The binder covers a broad surface of GTP 3',8-cyclase: a polar pocket rich in arginine and lysine, a hydrophobic patch beside it, and the loops and short helices around both. The binder is a helical miniprotein of 71 residues. Every structure here is predicted, and every binding outcome is inferred from those structures rather than measured.

Target sequence: MKDQYNREISYMRISVTDRCNYRCEYCMPEGGVDKCEHDEIISLEEIVRIVKSAAKFGIKKIRITGGEPLVRKGIVHLCEEIGKISGIEEICITTNGSLLKDIAKDLKAAGVNRINFSLDTLDPEKYKQITRWGNLEKTLEGIKAAIDLGFKIKINSVLIGGFNEEDVVKLIDLTKDNDIQVRFIELMKIGETRNWDESSFISNTKVLELVPELEEYGVQGVAKTYKIPGHKGTVGLISPVSSCFCEACNRIRLTSDGKLKSCLHSKGEIDLNNLSDLELDEKMQQAIYEKPKSHHLDEGYTETDRSMNRIGG

Starting binder sequence: RLYFFFFRRFASFATEAEAEELFDAFYNGDESKFERLLDELLRQGRLSEEEYNDFMKQFLYIWEFRDADDV

Computed backbone of the complex, before any changes:
């Protein structure tokens, strides 16, 4: 189905939980019941009902996320049920990978086609620092299991100055023997107040400086794609300026508490809780058709940054 | 331990405990929690509407591309 701006809306992001498996002292996982916010999370059966409605209006690709989606009990069953829905062509999971090794085979059998990993460092101590006590070895085991099972894999790294500059070469080395994409996401600069630490910003051009062997390989969506000759995989570079995703925005988002969001720039949301099937279909169609043009993100970011940068200092 | 760019920025308007929760939600892609925490700080007058929008914009941008298929 096309929206009011003639865009094909084919992608739905679904947050299946608001929890992460990286330590939460306040939650007592081994003897405790799930007391934290569990009652605010939509059921798996309701997610399936919502996806069935979305598929009627042209949603073909489901991306499962959350805090860490693999902590959600019944995640394999959810993927199985989504895979049965006529019109759904692809199921992707975005994960930190730490719980993946033991269920990757079941996820593949359930119809999951692609796994996107969030991985910003290959240094165990830096990994522990940024993930708040995460275990890098478990994540690496999950990545290996996914490679061995033949998933389509992307590894996404946010460039953070003073943190992961030294990891760029090591992350790219993963493309040597593996047919995967490693993507580097450049941060947006938000405002120019005295309180911003600009040393944390790294331009994507730094990647090309650190690995001069990278050769242009084309464009895939909003990512400029590069390849080291002889490597099996590729490297993608994503920046706010080069990411005119407003014009190619083809997605809607379901939050873990049952709210549908169709705009990246506003708080506009549609509550899908407690709707009949007819009401759900009406709200779904409305959300897709009335999806706002996200032109403001590109204009606001680019215009604001350039104006503030040109104010004589 | 969490003293890099985003944690320091969150700690400028939030308690250390609130900043840890904001950072955890931000880094792990927990949109509902991140938005709820920012909404409460905005309601309490501890965060301006401009700051709220900037943080949500950065969050949504990062997770759009961590999650996105670049077809």

At the start, the binder's fourth helix lays Y61 and F65 against the patch around target I185, while its R66 and D67 hydrogen-bond to target N116. Binder E31 pairs with target R13, R253 and K261. Each variant is built on, and compared with, the best design so far, and its mutations carry forward only where stated.

## Variant 1

With F23L+E35A+Y61E, predicted binding goes down sharply. No reliable pose emerges, so the new contacts are unknown. Previously, binder F23 touched target I130, E35 paired with target K261, and Y61 rested on target I185, M188 and P240. Burying a charge in that hydrophobic patch is a plausible cause, though Y61E is not tested alone.

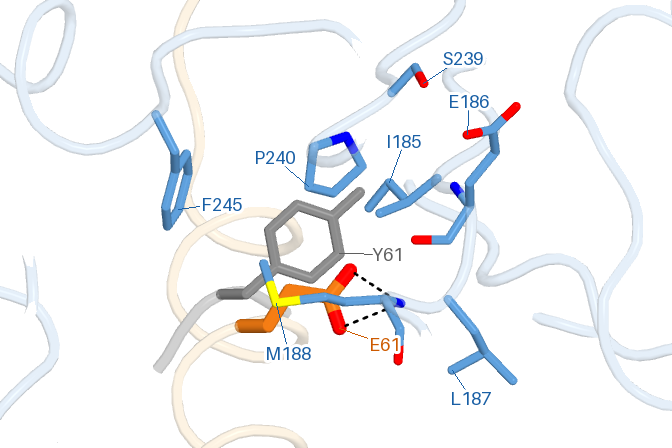
Y61E near target I185, M188 and P240, with the old side chain gray, the new one orange and target residues blue. Each close-up shows one of several predicted models, with close polar atoms joined by dashes; a bond that most other predictions lack is treated as absent in the text.

## Variant 2

In terms of predicted binding, the L2K+F5L+R66E variant is essentially unchanged. Binder position 2 contributes little contact either way, and L5 still meets target W196 and S200. E66 gives up arginine's salt bridge to target D120 but lies against target N156 and I185. That bridge appears dispensable, perhaps offset by new ones to target R13 and R183.

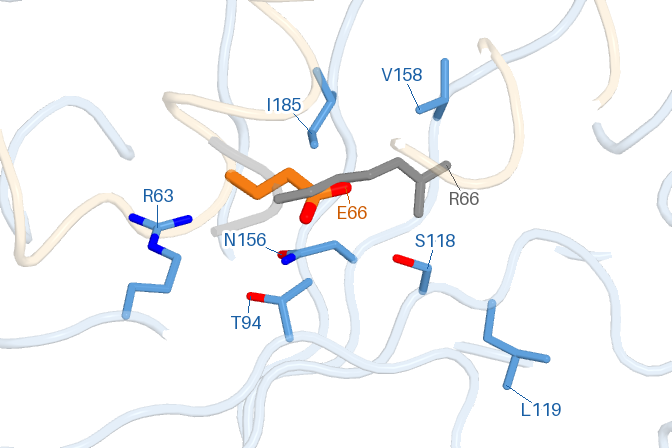
R66E near target S118, N156 and I185.

## Variant 3

Should the binder carry F5Y+Y27K+I62Y, its affinity is expected to fall. The pose shifts: binder Y5 leaves target W196 for L187, and Y62 moves from target L187 to V158. K27 loses the tyrosine's hydrogen bond to target D120 and only grazes target I130 and T131, suggesting that a flexible lysine substitutes poorly for the ring.

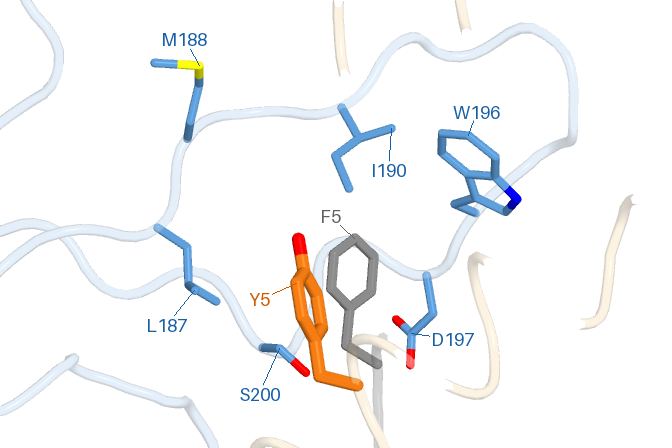
F5Y near target L187, W196 and S200.

## Variant 4

Against the best design so far, Y3R+S32L wins on predicted affinity. Binder R3 gains a contact with target Q129, and L32 settles against target T255 and D257, which serine scarcely reached. The larger nonpolar side chain probably fills a gap, although either mutation could contribute. Both carry forward.

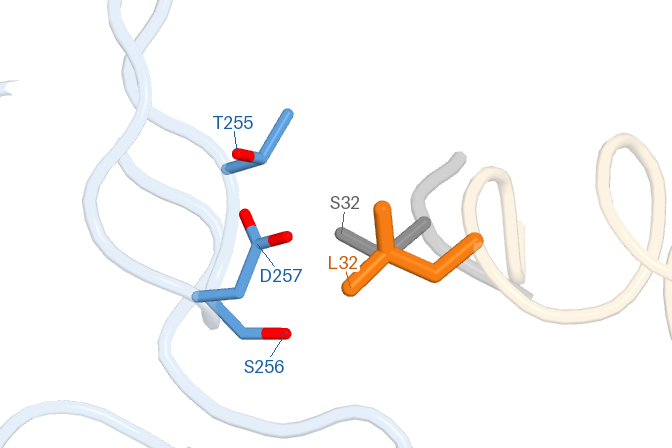
S32L near target T255, S256 and D257.

## Variant 5

If E20M+D69Q is made, the binder is predicted to bind about equally well. M20 stays against target R132 without the salt bridge. Q69 loses both a bridge to target R63 and a like-charge approach to target E90, while gaining a hydrogen bond to the target backbone. These changes may cancel.

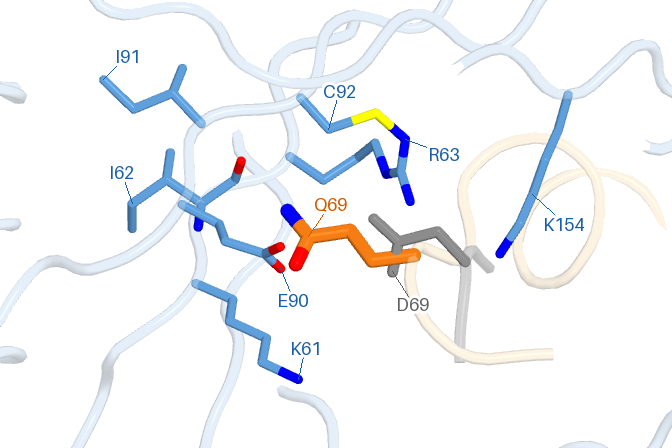
D69Q near target R63, E90 and C92.

## Variant 6

With E31L+Y61F+D69E, modelled binding drops steeply. The pose shifts, and binder L31 cannot keep the salt bridges to target R253 and K261. F61 remains on the hydrophobic patch but lacks the hydroxyl to bond with the backbone of target E186. E69 still pairs with target R63, so the two lost polar anchors seem the likelier causes.

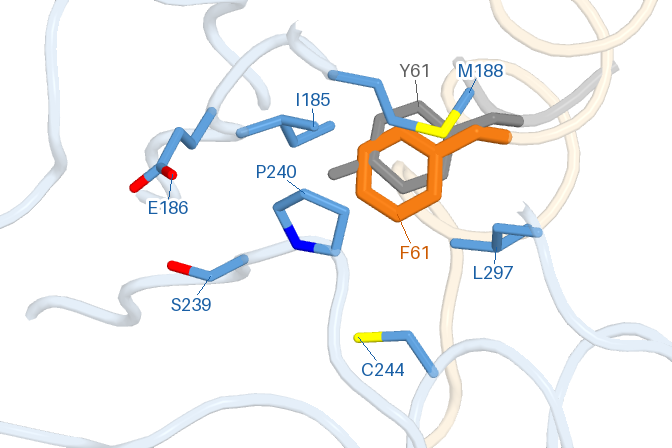
Y61F near target E186, M188 and P240.

## Variant 7

Binding-wise, K33R+A68G+V71D is predicted to be improved. Binder D71 trades valine's contact with target Q220 for a salt bridge to target R114, while G68 retains its backbone hydrogen bonds. R33 reaches target R23 despite their like charges. A more flexible, acidic tail may suit the basic pocket. All three mutations carry forward.

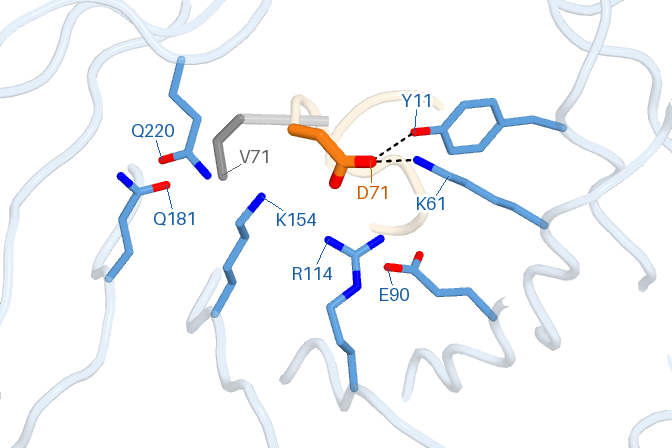
V71D near target E90, R114 and Q220.

## Variant 8

Should the binder carry E21L+D54F+L60F, its computed affinity falls. In a shifted pose, all three side chains gain partners: L21 meets target C24 and M28, F54 adds target M188 and K189, and F60 adds target R253 and Y301. The added packing does not explain the decline.

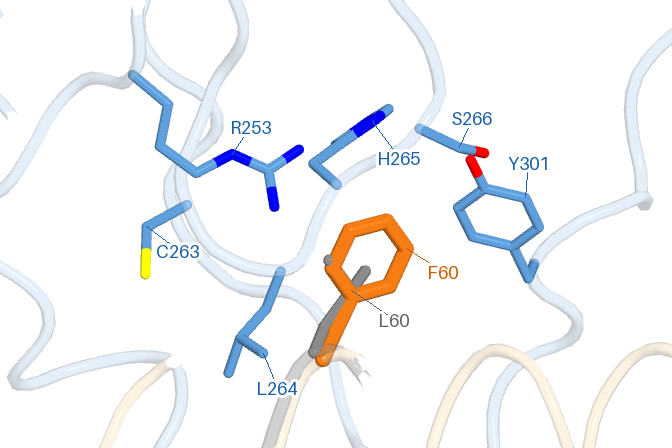
L60F near target R253, L264 and Y301.

## Variant 9

Against the best design so far, L32S+Q58L+D67S loses on predicted affinity. Binder S32 gives up leucine's packing, and L58 forfeits a hydrogen bond to the backbone of target M188. S67 loses aspartate's salt bridge to target R13 and hydrogen bonds to target T65 and T94. Short, neutral serine seems unable to sustain that network, though any of these losses could matter.

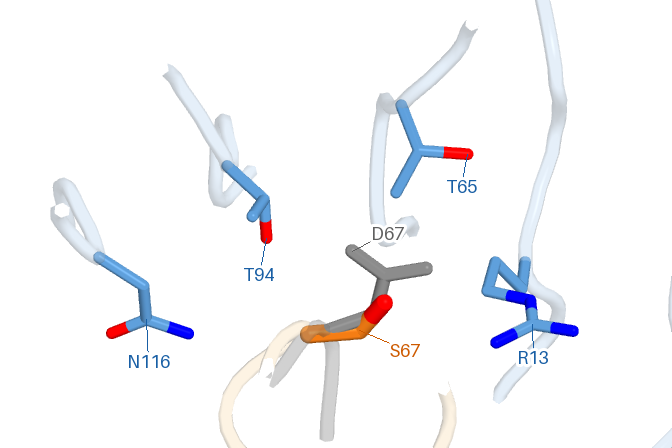
D67S near target R13, T65 and T94.

## Variant 10

If F6V+R36G+I62F is made, the binder is expected to bind less well. V6 loses target L187, while position 36 had little contact to lose. F62 keeps target L187 and adds V158, but the pose shifts and binder F5 leaves target W196. As with I62Y, a ring may be too bulky here.

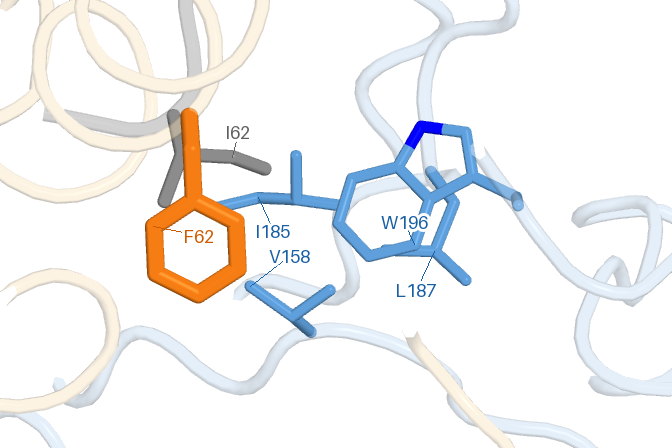
I62F near target V158 and L187.

## Variant 11

With D30S+D54E+G68E, predicted binding stays roughly level. Binder S30 replaces a like-charge approach to target D18 with a hydrogen bond to its backbone, E54 still touches target I190, and E68 pairs with target R251. Contacts lost by binder R66 may offset these gains.

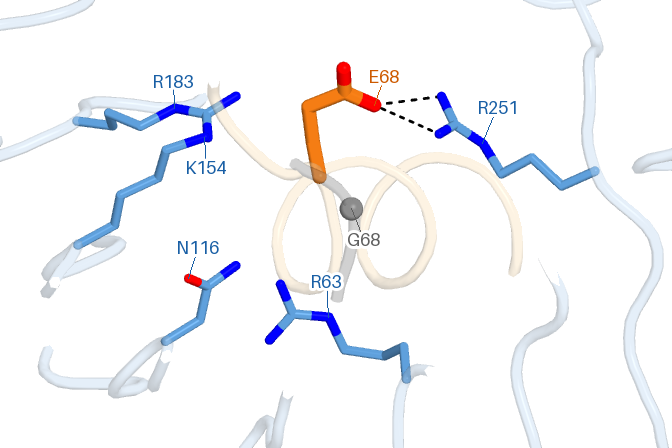
G68E near target N116, R183 and R251.

## Variant 12

In modelled binding, the K57M+Y61M+D70S variant is impaired. Binder M57 packs more widely, but M61 loses target I185 and the hydrogen bond to target E186. S70 gives up salt bridges to target K154 and R183. Extra nonpolar contact apparently cannot replace these more specific interactions.

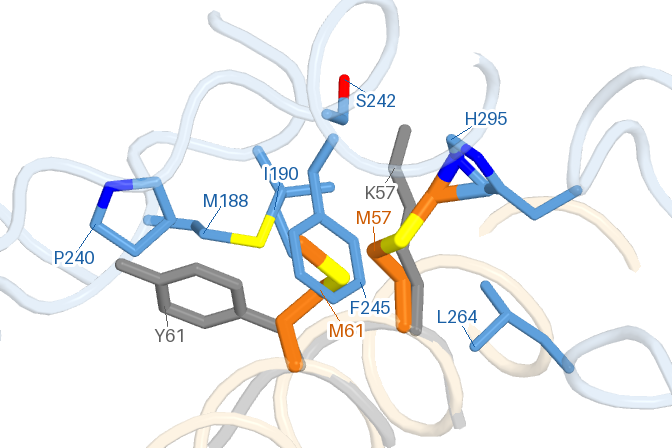
Y61M and K57M near target M188, I190 and P240.

## Variant 13

Should the binder carry F6R+E20D+E31K, its affinity is predicted to fall. In the shifted pose, R6 has no stable partner and the shorter D20 hardly reaches target R132. K31 loses the salt bridges to target R13, R253 and K261, a cluster that would be expected to repel lysine.

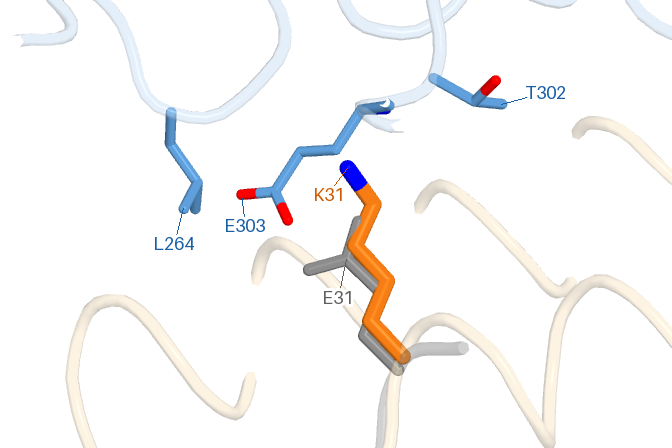
E31K near target L264, T302 and E303, with the old binder laid onto the new pose.

## Variant 14

Against the best design so far, D24W+R66D loses heavily on computed affinity. Binder W24 exchanges a salt bridge to target R132 for packing nearby. D66 abandons target N116, D120 and N156 for R251, and the pose shifts. Since glutamate was tolerated at 66, aspartate's shorter reach or tryptophan's bulk is a likelier cause than charge alone.

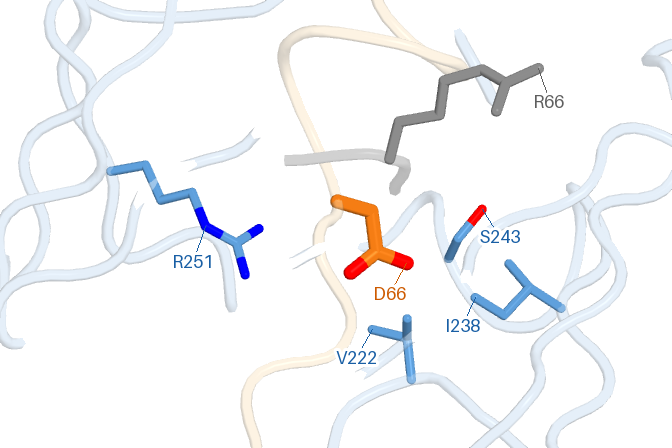
R66D near target V222 and R251, with the old binder laid onto the new pose.

## Variant 15

If N28F+R66K+D70H is made, the binder is predicted to bind better. F28 keeps target C20 and adds Y22 and T131, plausibly burying more surface. K66 loses the bridge to target D120, but its backbone bonds to target T94 as well as N116 and N156. H70 trades its salt bridges for contact with target V222 and a hydrogen bond to target R251. Their contributions are not separated, and all three carry forward.

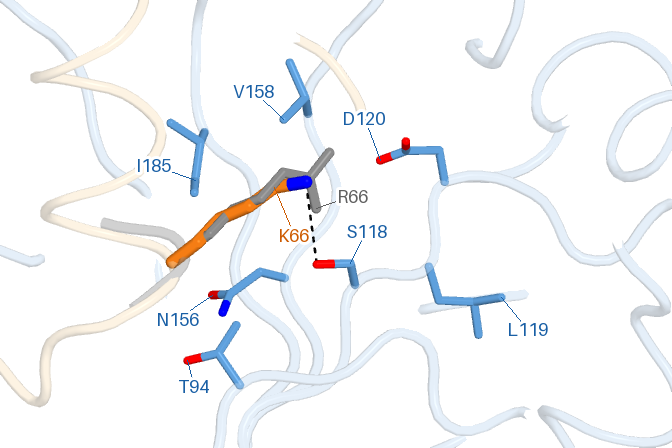
R66K near target T94, S118 and N156.

## Variant 16

With F5A+L32V+D69E, predicted binding goes down. Binder A5 no longer reaches target N195 or W196, and V32 keeps target T255 but loses D257. E69 loses salt bridges to target R114 and K154 despite retaining its charge. Side-chain size may matter at all three sites.

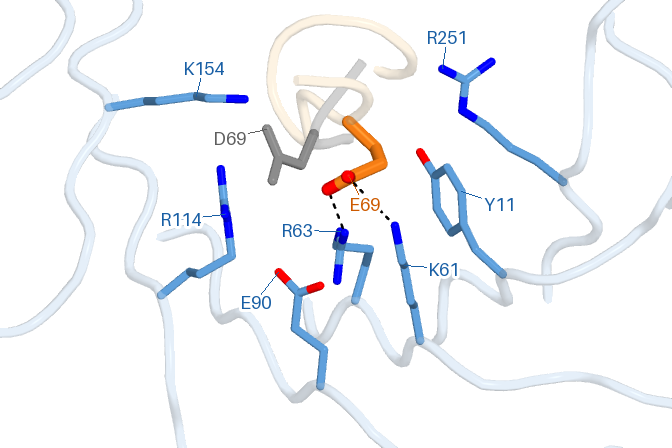
D69E near target Y11, R63, R114 and K154.

## Variant 17

Binding-wise, R8K+D30M+F65H is computed to be about unchanged. Binder position 8 remains peripheral, and M30 removes a like charge beside target D18 while touching target R23. H65 keeps target I238 and exchanges V222 for I185, suggesting that a more polar ring can serve here.

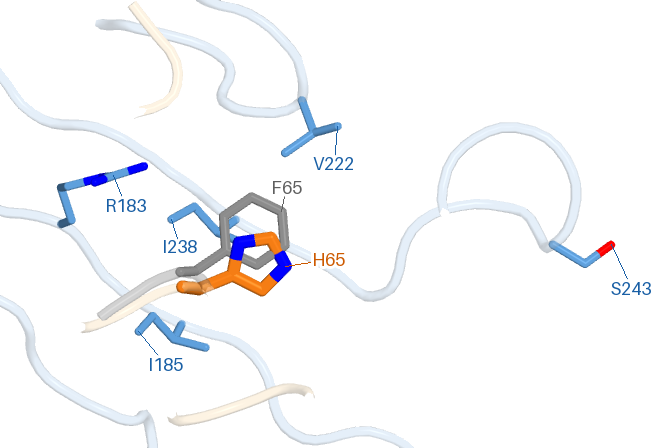
F65H near target I185, V222 and I238.

## What the predictions favor

The best design overall is variant 15, which carries Y3R+N28F+S32L+K33R+R66K+A68G+D70H+V71D. Its interface is modelled with confidence, and it is predicted to bind far better than the starting design.

Final binder sequence: RLRFFFFRRFASFATEAEAEELFDAFYFGDELRFERLLDELLRQGRLSEEEYNDFMKQFLYIWEFKDGDHD

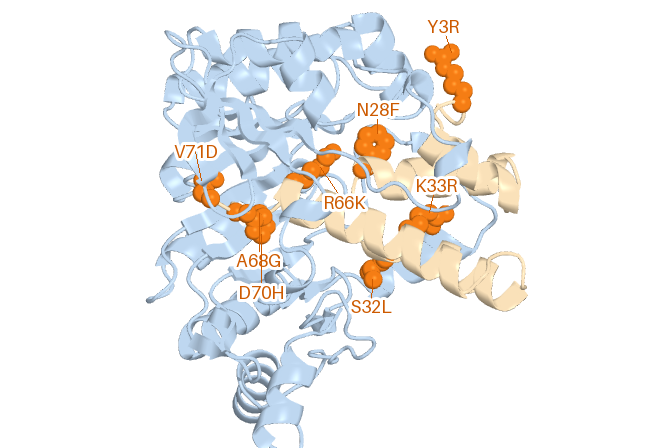
The final complex, with the target pale blue, the binder pale orange and side chains that differ from the start as orange spheres.

Because mutations came in groups, preferences at single positions are inferences. The predictions favor an interface carried by three binder residues: tyrosine at 61, combining hydrophobic packing with a hydrogen bond to the target backbone; glutamate at 31, facing target R253 and K261; and aspartate at 67, engaging target R13, T65 and T94.

Around these, they favor leucine at binder position 32, phenylalanine or leucine at 5, aromatic rings at 6, 27 and 28, and isoleucine at 62. Position 66 accepts long side chains of either charge, and position 30 is permissive.

They disfavor replacing the three anchors, shrinking the side chains at 5 or 32 below leucine, and placing a ring at 62, aspartate at 66 or glutamate at 69. Added hydrophobic bulk is also best avoided where it displaces the binder, since every variant with a shifted pose is predicted to bind worse.